User: The target is a methyl-accepting chemotaxis protein from Glycomyces.

Target sequence: MASIDEVIASISANLDSVNELQGQIEASKAQVEEVLGQVQSLGIEAAANTLSVSKEQLEESSAMAAALVSKLEESRNSAETAKQA

Starting nanobody, numbered sequentially: EVQLVESGGGLVQAGGSLRLSCAASGFTVSDAIMYWYRQAPGKQRVVVASITSTGNTIYSNSVKGRFTISRDNAKNTVYLQMNSLKPEDTAVYYCARLVSRGGESEFHWGQGTQVTVSS

Co-folded model of the target and the binder:
Amino acid sequence: MASIDEVIASISANLDSVNELQGQIEASKAQVEEVLGQVQSLGIEAAANTLSVSKEQLEESSAMAAALVSKLEESRNSAETAKQA
Amino acid sequence: EVQLVESGGGLVQAGGSLRLSCAASGFTVSDAIMYWYRQAPGKQRVVVASITSTGNTIYSNSVKGRFTISRDNAKNTVYLQMNSLKPEDTAVYYCARLVSRGGESEFHWGQGTQVTVSS
């Protein structure tokens, strides 16, 4: 039977995972930015446009990860409140 | 040297409006994902709004339809327009930037600006 402490620990592990994922998304974005710069300097307009869309989608994904972290923190706070109530 | 300076906080009655400003220096706001976070007394800092380098916006459910994040690239400033304020919006509001360096990411924070909404 799971305890409140076990629930809090589970949420904390998920928080660590999502924070790590956000860092990985930022690393992917940096790779896209590097290739985008190379493609732009070569004047390959179609590829540059497509890579710009990919970069935008990665930025949105990073912001969504931040929102997910905040939601998970709210959930952990609710669980901690139940423990101390 | 990177700095984020928030302003525009204050005391306002429920239903009122405030506009927060985040003046940035040391980087260009249109090159980064910019965030507004808030921290209520005794609670953790949580994101309320973000704007991507291309201007796409994301909001938490608690502020959708009431808050608007925007930026003015000429002034290198990010804004949070806060309408229909509720007492639960009472918090210190922080402007933030996510910095990635060599596979590591960390937030850079401003000093925060207090928003107090009275009922």
């Amino acid at each position: 039977m799971a305890s409140i402490d076990e629930v809090i620990a589970s949420i904390s592990a998920n928080l660590d995972s999502v924070n790590e994922l956000q860092g990985q998304i930022e690393a992917s974005k940096a790779q896209v930015e590097e290739v985008l710069g190379q493609v732009q300097s070569l004047g390959i307009e179609a590829a540059a446009n497509t890579l710009s869309v990919s970069k935008e989608q990665l930025e949105e994904s990073s912001a969504m990860a931040a929102a997910l972290v905040s939601k998970l923190e709210e959930s952990r706070n609710s669980a901690e409140t139940a423990k101390q109530a | 040297e990177v700095q984020l300076v928030e302003s525009g906080g204050g005391l306002v009655q429920a239903g009122g409006s405030l506009r927060l400003s985040c003046a940035a220096s040391g980087f260009t706001v249109s090159d980064a994902i910019m965030y507004w976070y808030r921290q209520a007394p005794g609670k953790q800092r949580v994101v309320v709004a973000s704007i991507t380098s291309t201007g796409n916006t994301i909001y938490s459910n608690s502020v959708k339809g009431r808050f608007t994040i925007s930026r003015d690239n000429a002034k290198n400033t990010v804004y949070l327009q806060m309408n229909s304020l509720k007492p639960e919006d009472t918090a210190v509001y922080y402007c933030a930037r996510l910095v990635s360096r060599g596979g590591e990411s960390e937030f850079h924070w401003g000093q925060g600006t207090q928003v107090t909404v009275s009922s």

All structures and binding outcomes here are computed, and none comes from an assay.

In the first round, what does F107->W in the binder's CDR3 do?

Expert: It is predicted to improve binding and becomes the reference, the design that changes are built on and compared with. Either ring only grazes target Q22. Elsewhere, binder S100 trades its hydrogen bond to target E26 for packing, and binder T52 loses contact with target E60. These shifts do not clearly explain the gain.

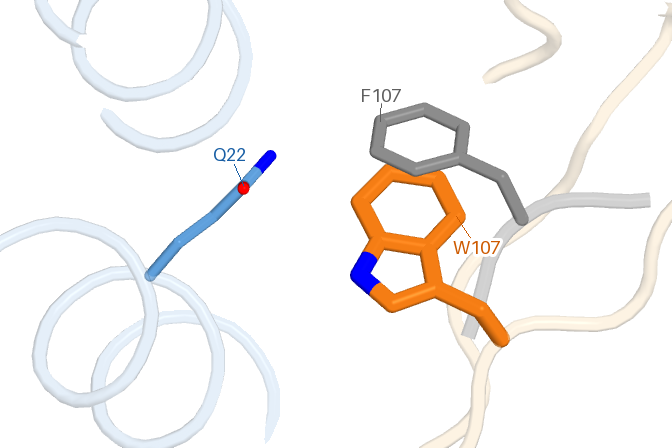
F107->W near target Q22, with the old side chain gray, the new one orange and target residues blue. Throughout, dashed lines are the polar contacts of just the one model drawn; the text follows the consensus of the predictions, so the two can differ.

User: What about Y35->S in CDR1?

Expert: It ranks far worse, so Y35 stays. The tyrosine hydrogen-bonds to target Q22 and rests against A63 and A66, while the serine variant has no reliable placement. Serine is probably too short to cover those alanines.

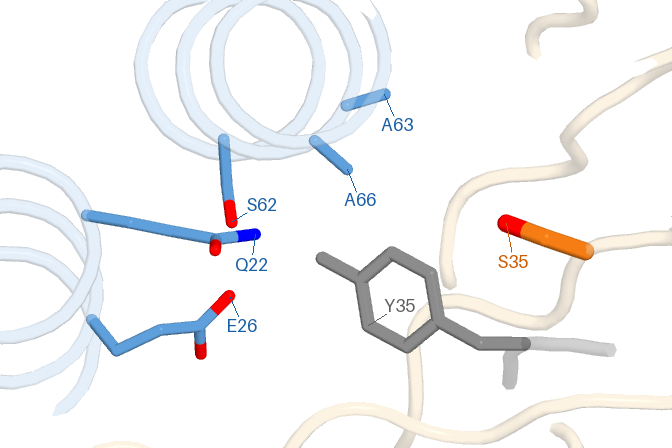
Y35->S with target Q22, E26, S62, A63 and A66.

User: How does T54->S in CDR2 fare?

Expert: This change is computed to be favorable and joins the reference. Both side chains hydrogen-bond to target E56. Serine keeps the hydroxyl and sheds a methyl group, but the contacts do not show why that helps.

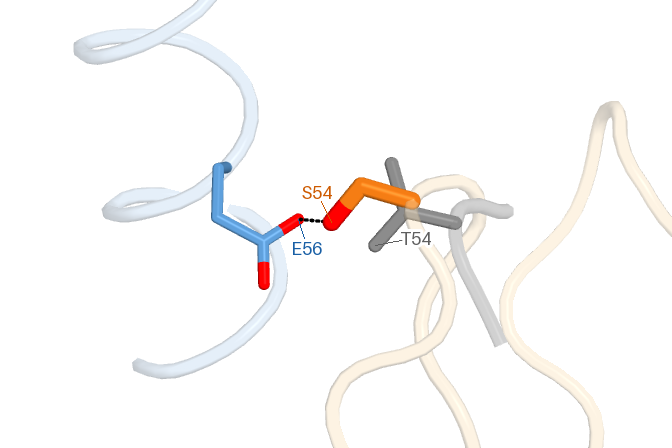
T54->S beside target E56.

User: And I58->L, also in CDR2?

Expert: The variant is predicted to bind more tightly and becomes the reference. Isoleucine lies against target E60, whereas leucine meets A63 and M64, plausibly better partners for a nonpolar side chain. Binder T52 also regains its packing against target E60, and binder S54 now packs against target E56.

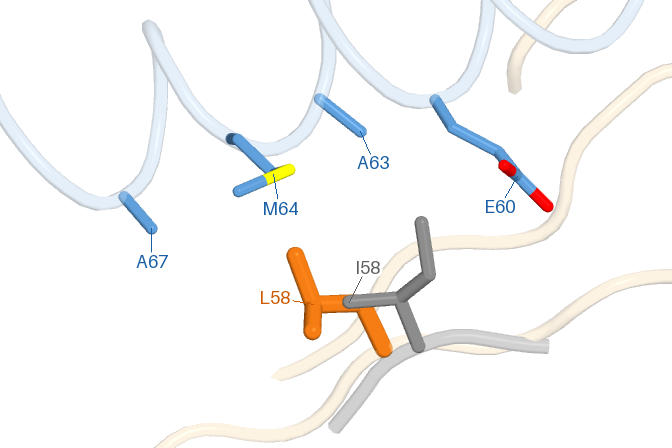
I58->L with target E60, A63, M64 and A67.

User: What happens with Y35->V?

Expert: It is predicted to impair binding greatly and is dropped. Tyrosine covers target A63 and A66, but valine yields no dependable bound structure. Being nonpolar is apparently not enough without the ring's reach and broad face.

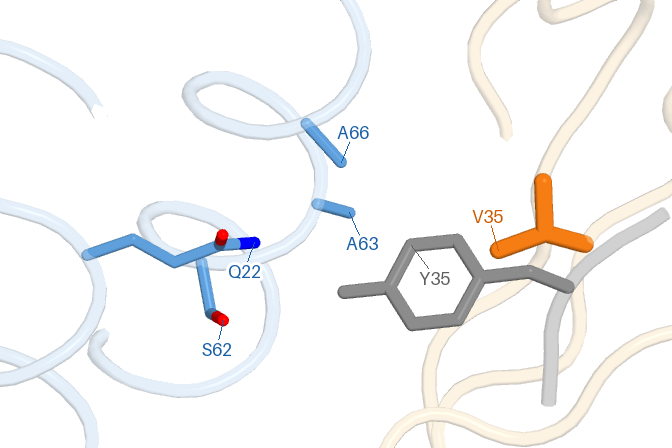
Y35->V with target Q22, S62, A63 and A66.

User: What does S50->W in CDR2 do?

Expert: It is computed to be strongly unfavorable, so S50 remains. Serine only brushes target A63, and with tryptophan the binder cannot be placed with confidence. That light contact may mark a space too narrow for an indole ring.

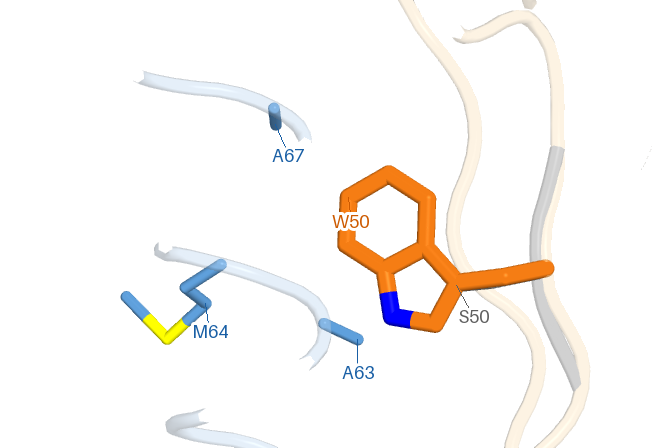
S50->W laid onto the reference pose, with target A63, M64 and A67.

User: How about S100->Y in CDR3?

Expert: This round's variant ranks better and becomes the reference. Serine packs only against target E26, while tyrosine keeps that contact and extends to A27 and A30. The ring likely helps by covering helix surface that these small alanines leave accessible.

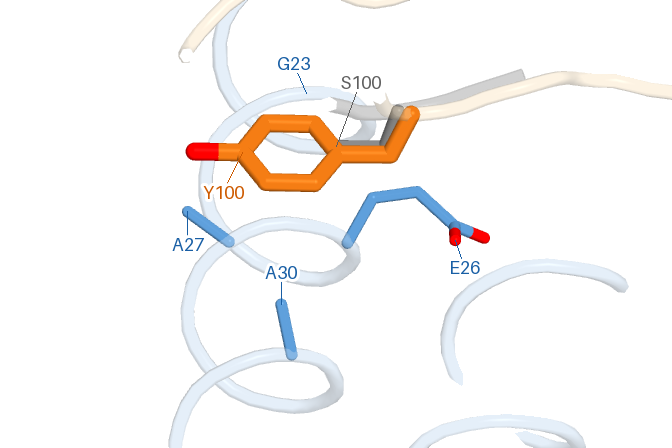
S100->Y with target G23, E26, A27 and A30.

User: And S53->K in CDR2?

Expert: The variant is predicted to bind far more weakly, and S53 is kept. Serine hydrogen-bonds to target E59 through both backbone and side chain, while lysine leaves the binding position uncertain. Although its charge complements glutamate, its long chain probably cannot reproduce that close geometry.

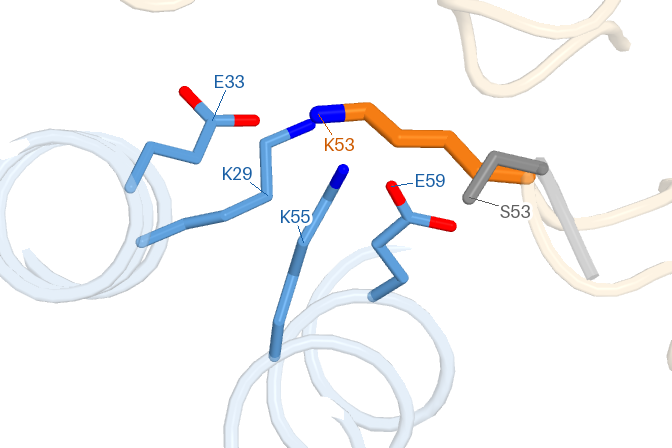
S53->K laid onto the reference pose, with target K29, E33, K55 and E59.

User: What comes of Y35->D?

Expert: It ranks far worse, leaving the reference as it is. Tyrosine's packing against target A63 and A66 gives way to a complex with no trustworthy arrangement. Aspartate is short, and burying its charge against alanines would likely be costly.

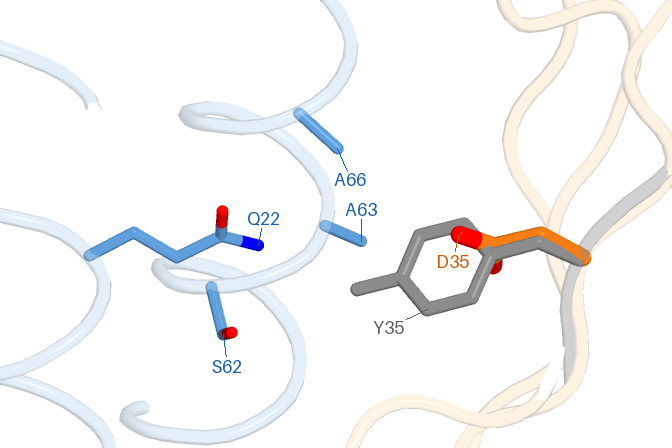
Y35->D laid onto the reference pose, with target Q22, S62, A63 and A66.

User: How does L58->K compare?

Expert: It is predicted to impair binding severely, so L58 stays. Leucine sits against target A63 and M64, whereas the lysine variant finds no convincing fit. A charged group probably suits this nonpolar patch poorly, despite the acidic residues nearby.

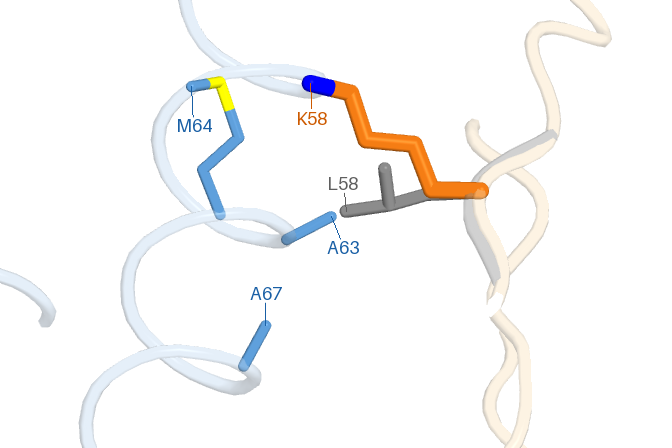
L58->K laid onto the reference pose, with target A63, M64 and A67.

User: And L58->F?

Expert: This is also computed to be strongly unfavorable and is discarded. No reliable interface replaces leucine's contacts with target A63 and M64. Phenylalanine is nonpolar too, so its larger, rigid shape is the likely problem.

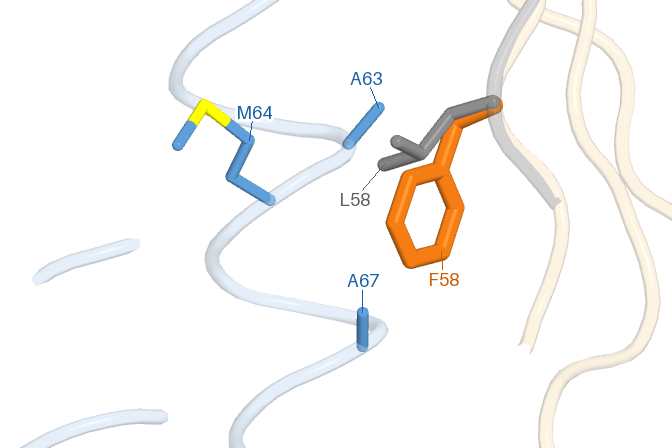
L58->F laid onto the reference pose, with target A63, M64 and A67.

User: What about N56->Y in CDR2?

Expert: It ranks about the same, and the reference keeps N56. Asparagine hydrogen-bonds to target E56 and E60 and packs against E56, while tyrosine simply leans on E60. The new packing may roughly offset the lost contacts.

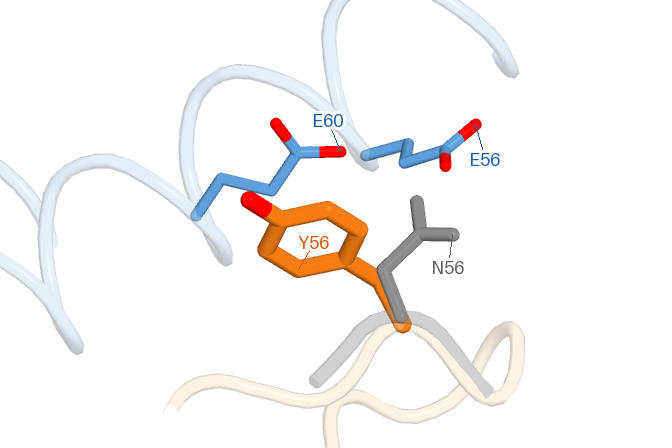
N56->Y with target E56 and E60.

User: What is the result of Y35->E?

Expert: The variant is predicted to bind much more weakly and is set aside. The binder adopts a different pose, in which E35 hydrogen-bonds to target S41 instead of covering A63 and A66 as tyrosine does. Together with serine, valine and aspartate, this suggests that the original pose depends on the ring.

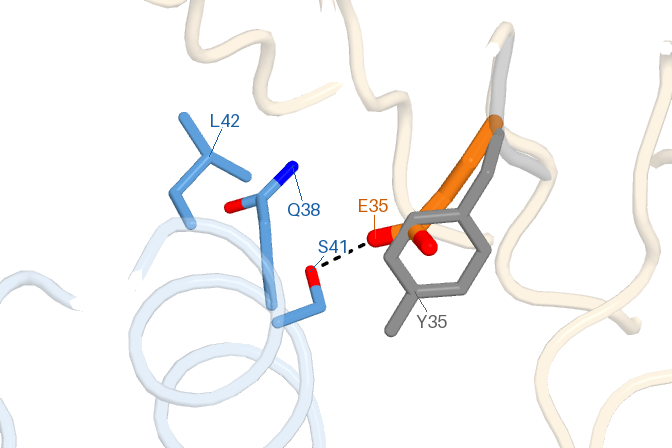
Y35->E with the old binder laid onto the new pose, near target Q38, S41 and L42.

User: How does L58->S do?

Expert: It is computed to be roughly neutral, so L58 is retained. Serine makes no lasting target contact, giving up A63 and M64, and binder T52 no longer packs against target E60. The contacts do not explain why these losses cost so little.

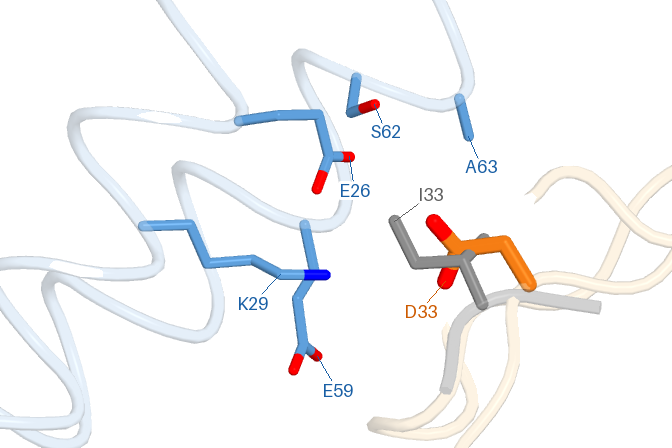
I33->D with target E26, K29, E59, S62 and A63.

User: Taking the round that precedes L58->S, against the same reference, what does I33->D in CDR1 do?

Expert: It ranks far worse, so I33 stays. Isoleucine packs against target E59, and the aspartate variant has no well-defined binding position. Repulsion between the two acidic side chains is a likely cause, along with lost packing. L58->S, by comparison, gives up packing without adding a charge.

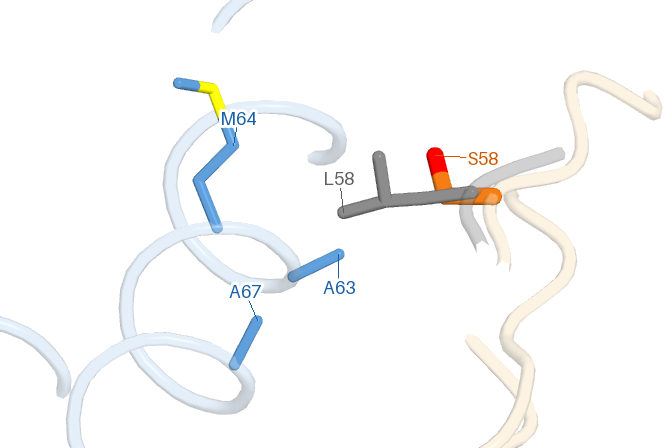
L58->S with target A63, M64 and A67.

User: And L58->T?

Expert: It is predicted to impair binding and is not kept. Threonine only skims target A63, where leucine meets both A63 and M64. Binder T52 and S54 also lose their packing against target E60 and E56, respectively. Since serine is tolerated, small size alone cannot explain this. Branching next to the backbone, shared by threonine and isoleucine, may fit less well here.

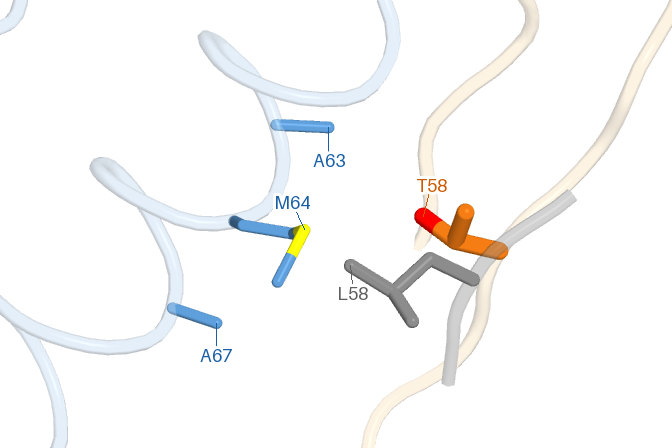
L58->T with target A63, M64 and A67.

User: Which design ranks best overall?

Expert: The one combining F107->W, T54->S, I58->L and S100->Y ranks far better than the start, and its interface is predicted with confidence.

Its sequence is: EVQLVESGGGLVQAGGSLRLSCAASGFTVSDAIMYWYRQAPGKQRVVVASITSSGNTLYSNSVKGRFTISRDNAKNTVYLQMNSLKPEDTAVYYCARLVYRGGESEWHWGQGTQVTVSS

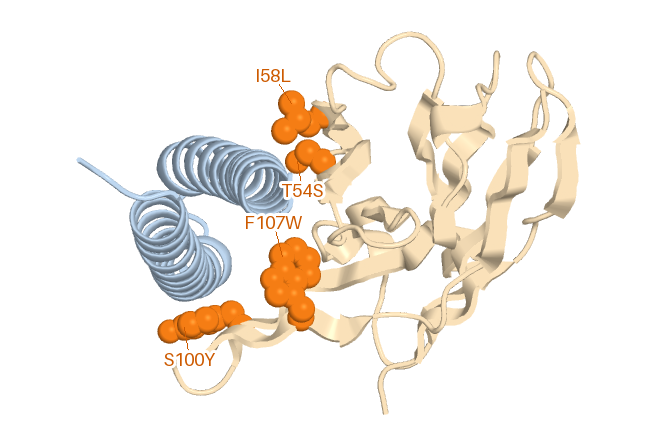
The whole final complex, with the target pale blue, the binder pale orange and side chains that differ from the start as orange spheres.

User: What does this target want from a binder?

Expert: The predictions favor aromatic rings over the alanines of its helices: binder Y35 on target A63 and A66, binder Y100 on target E26, A27 and A30, and binder W107, which meets target A66 in the final design.

They also favor compact polar side chains in CDR2 facing the target's glutamates, with S53 bonding to E59, S54 to E56, and N56 to E56 and E60, though tyrosine is tolerated at position 56. Binder I33 supplies nonpolar packing against target E59. Leucine suits binder position 58, with serine about equal. Binder L98 and framework residues Q44, V46 and V47 also contact the target, but their preferences are untested.

In the binder, the predictions argue against small or acidic replacements for Y35, aspartate at 33, tryptophan at 50, lysine at 53, and lysine, phenylalanine or beta-branched side chains at 58.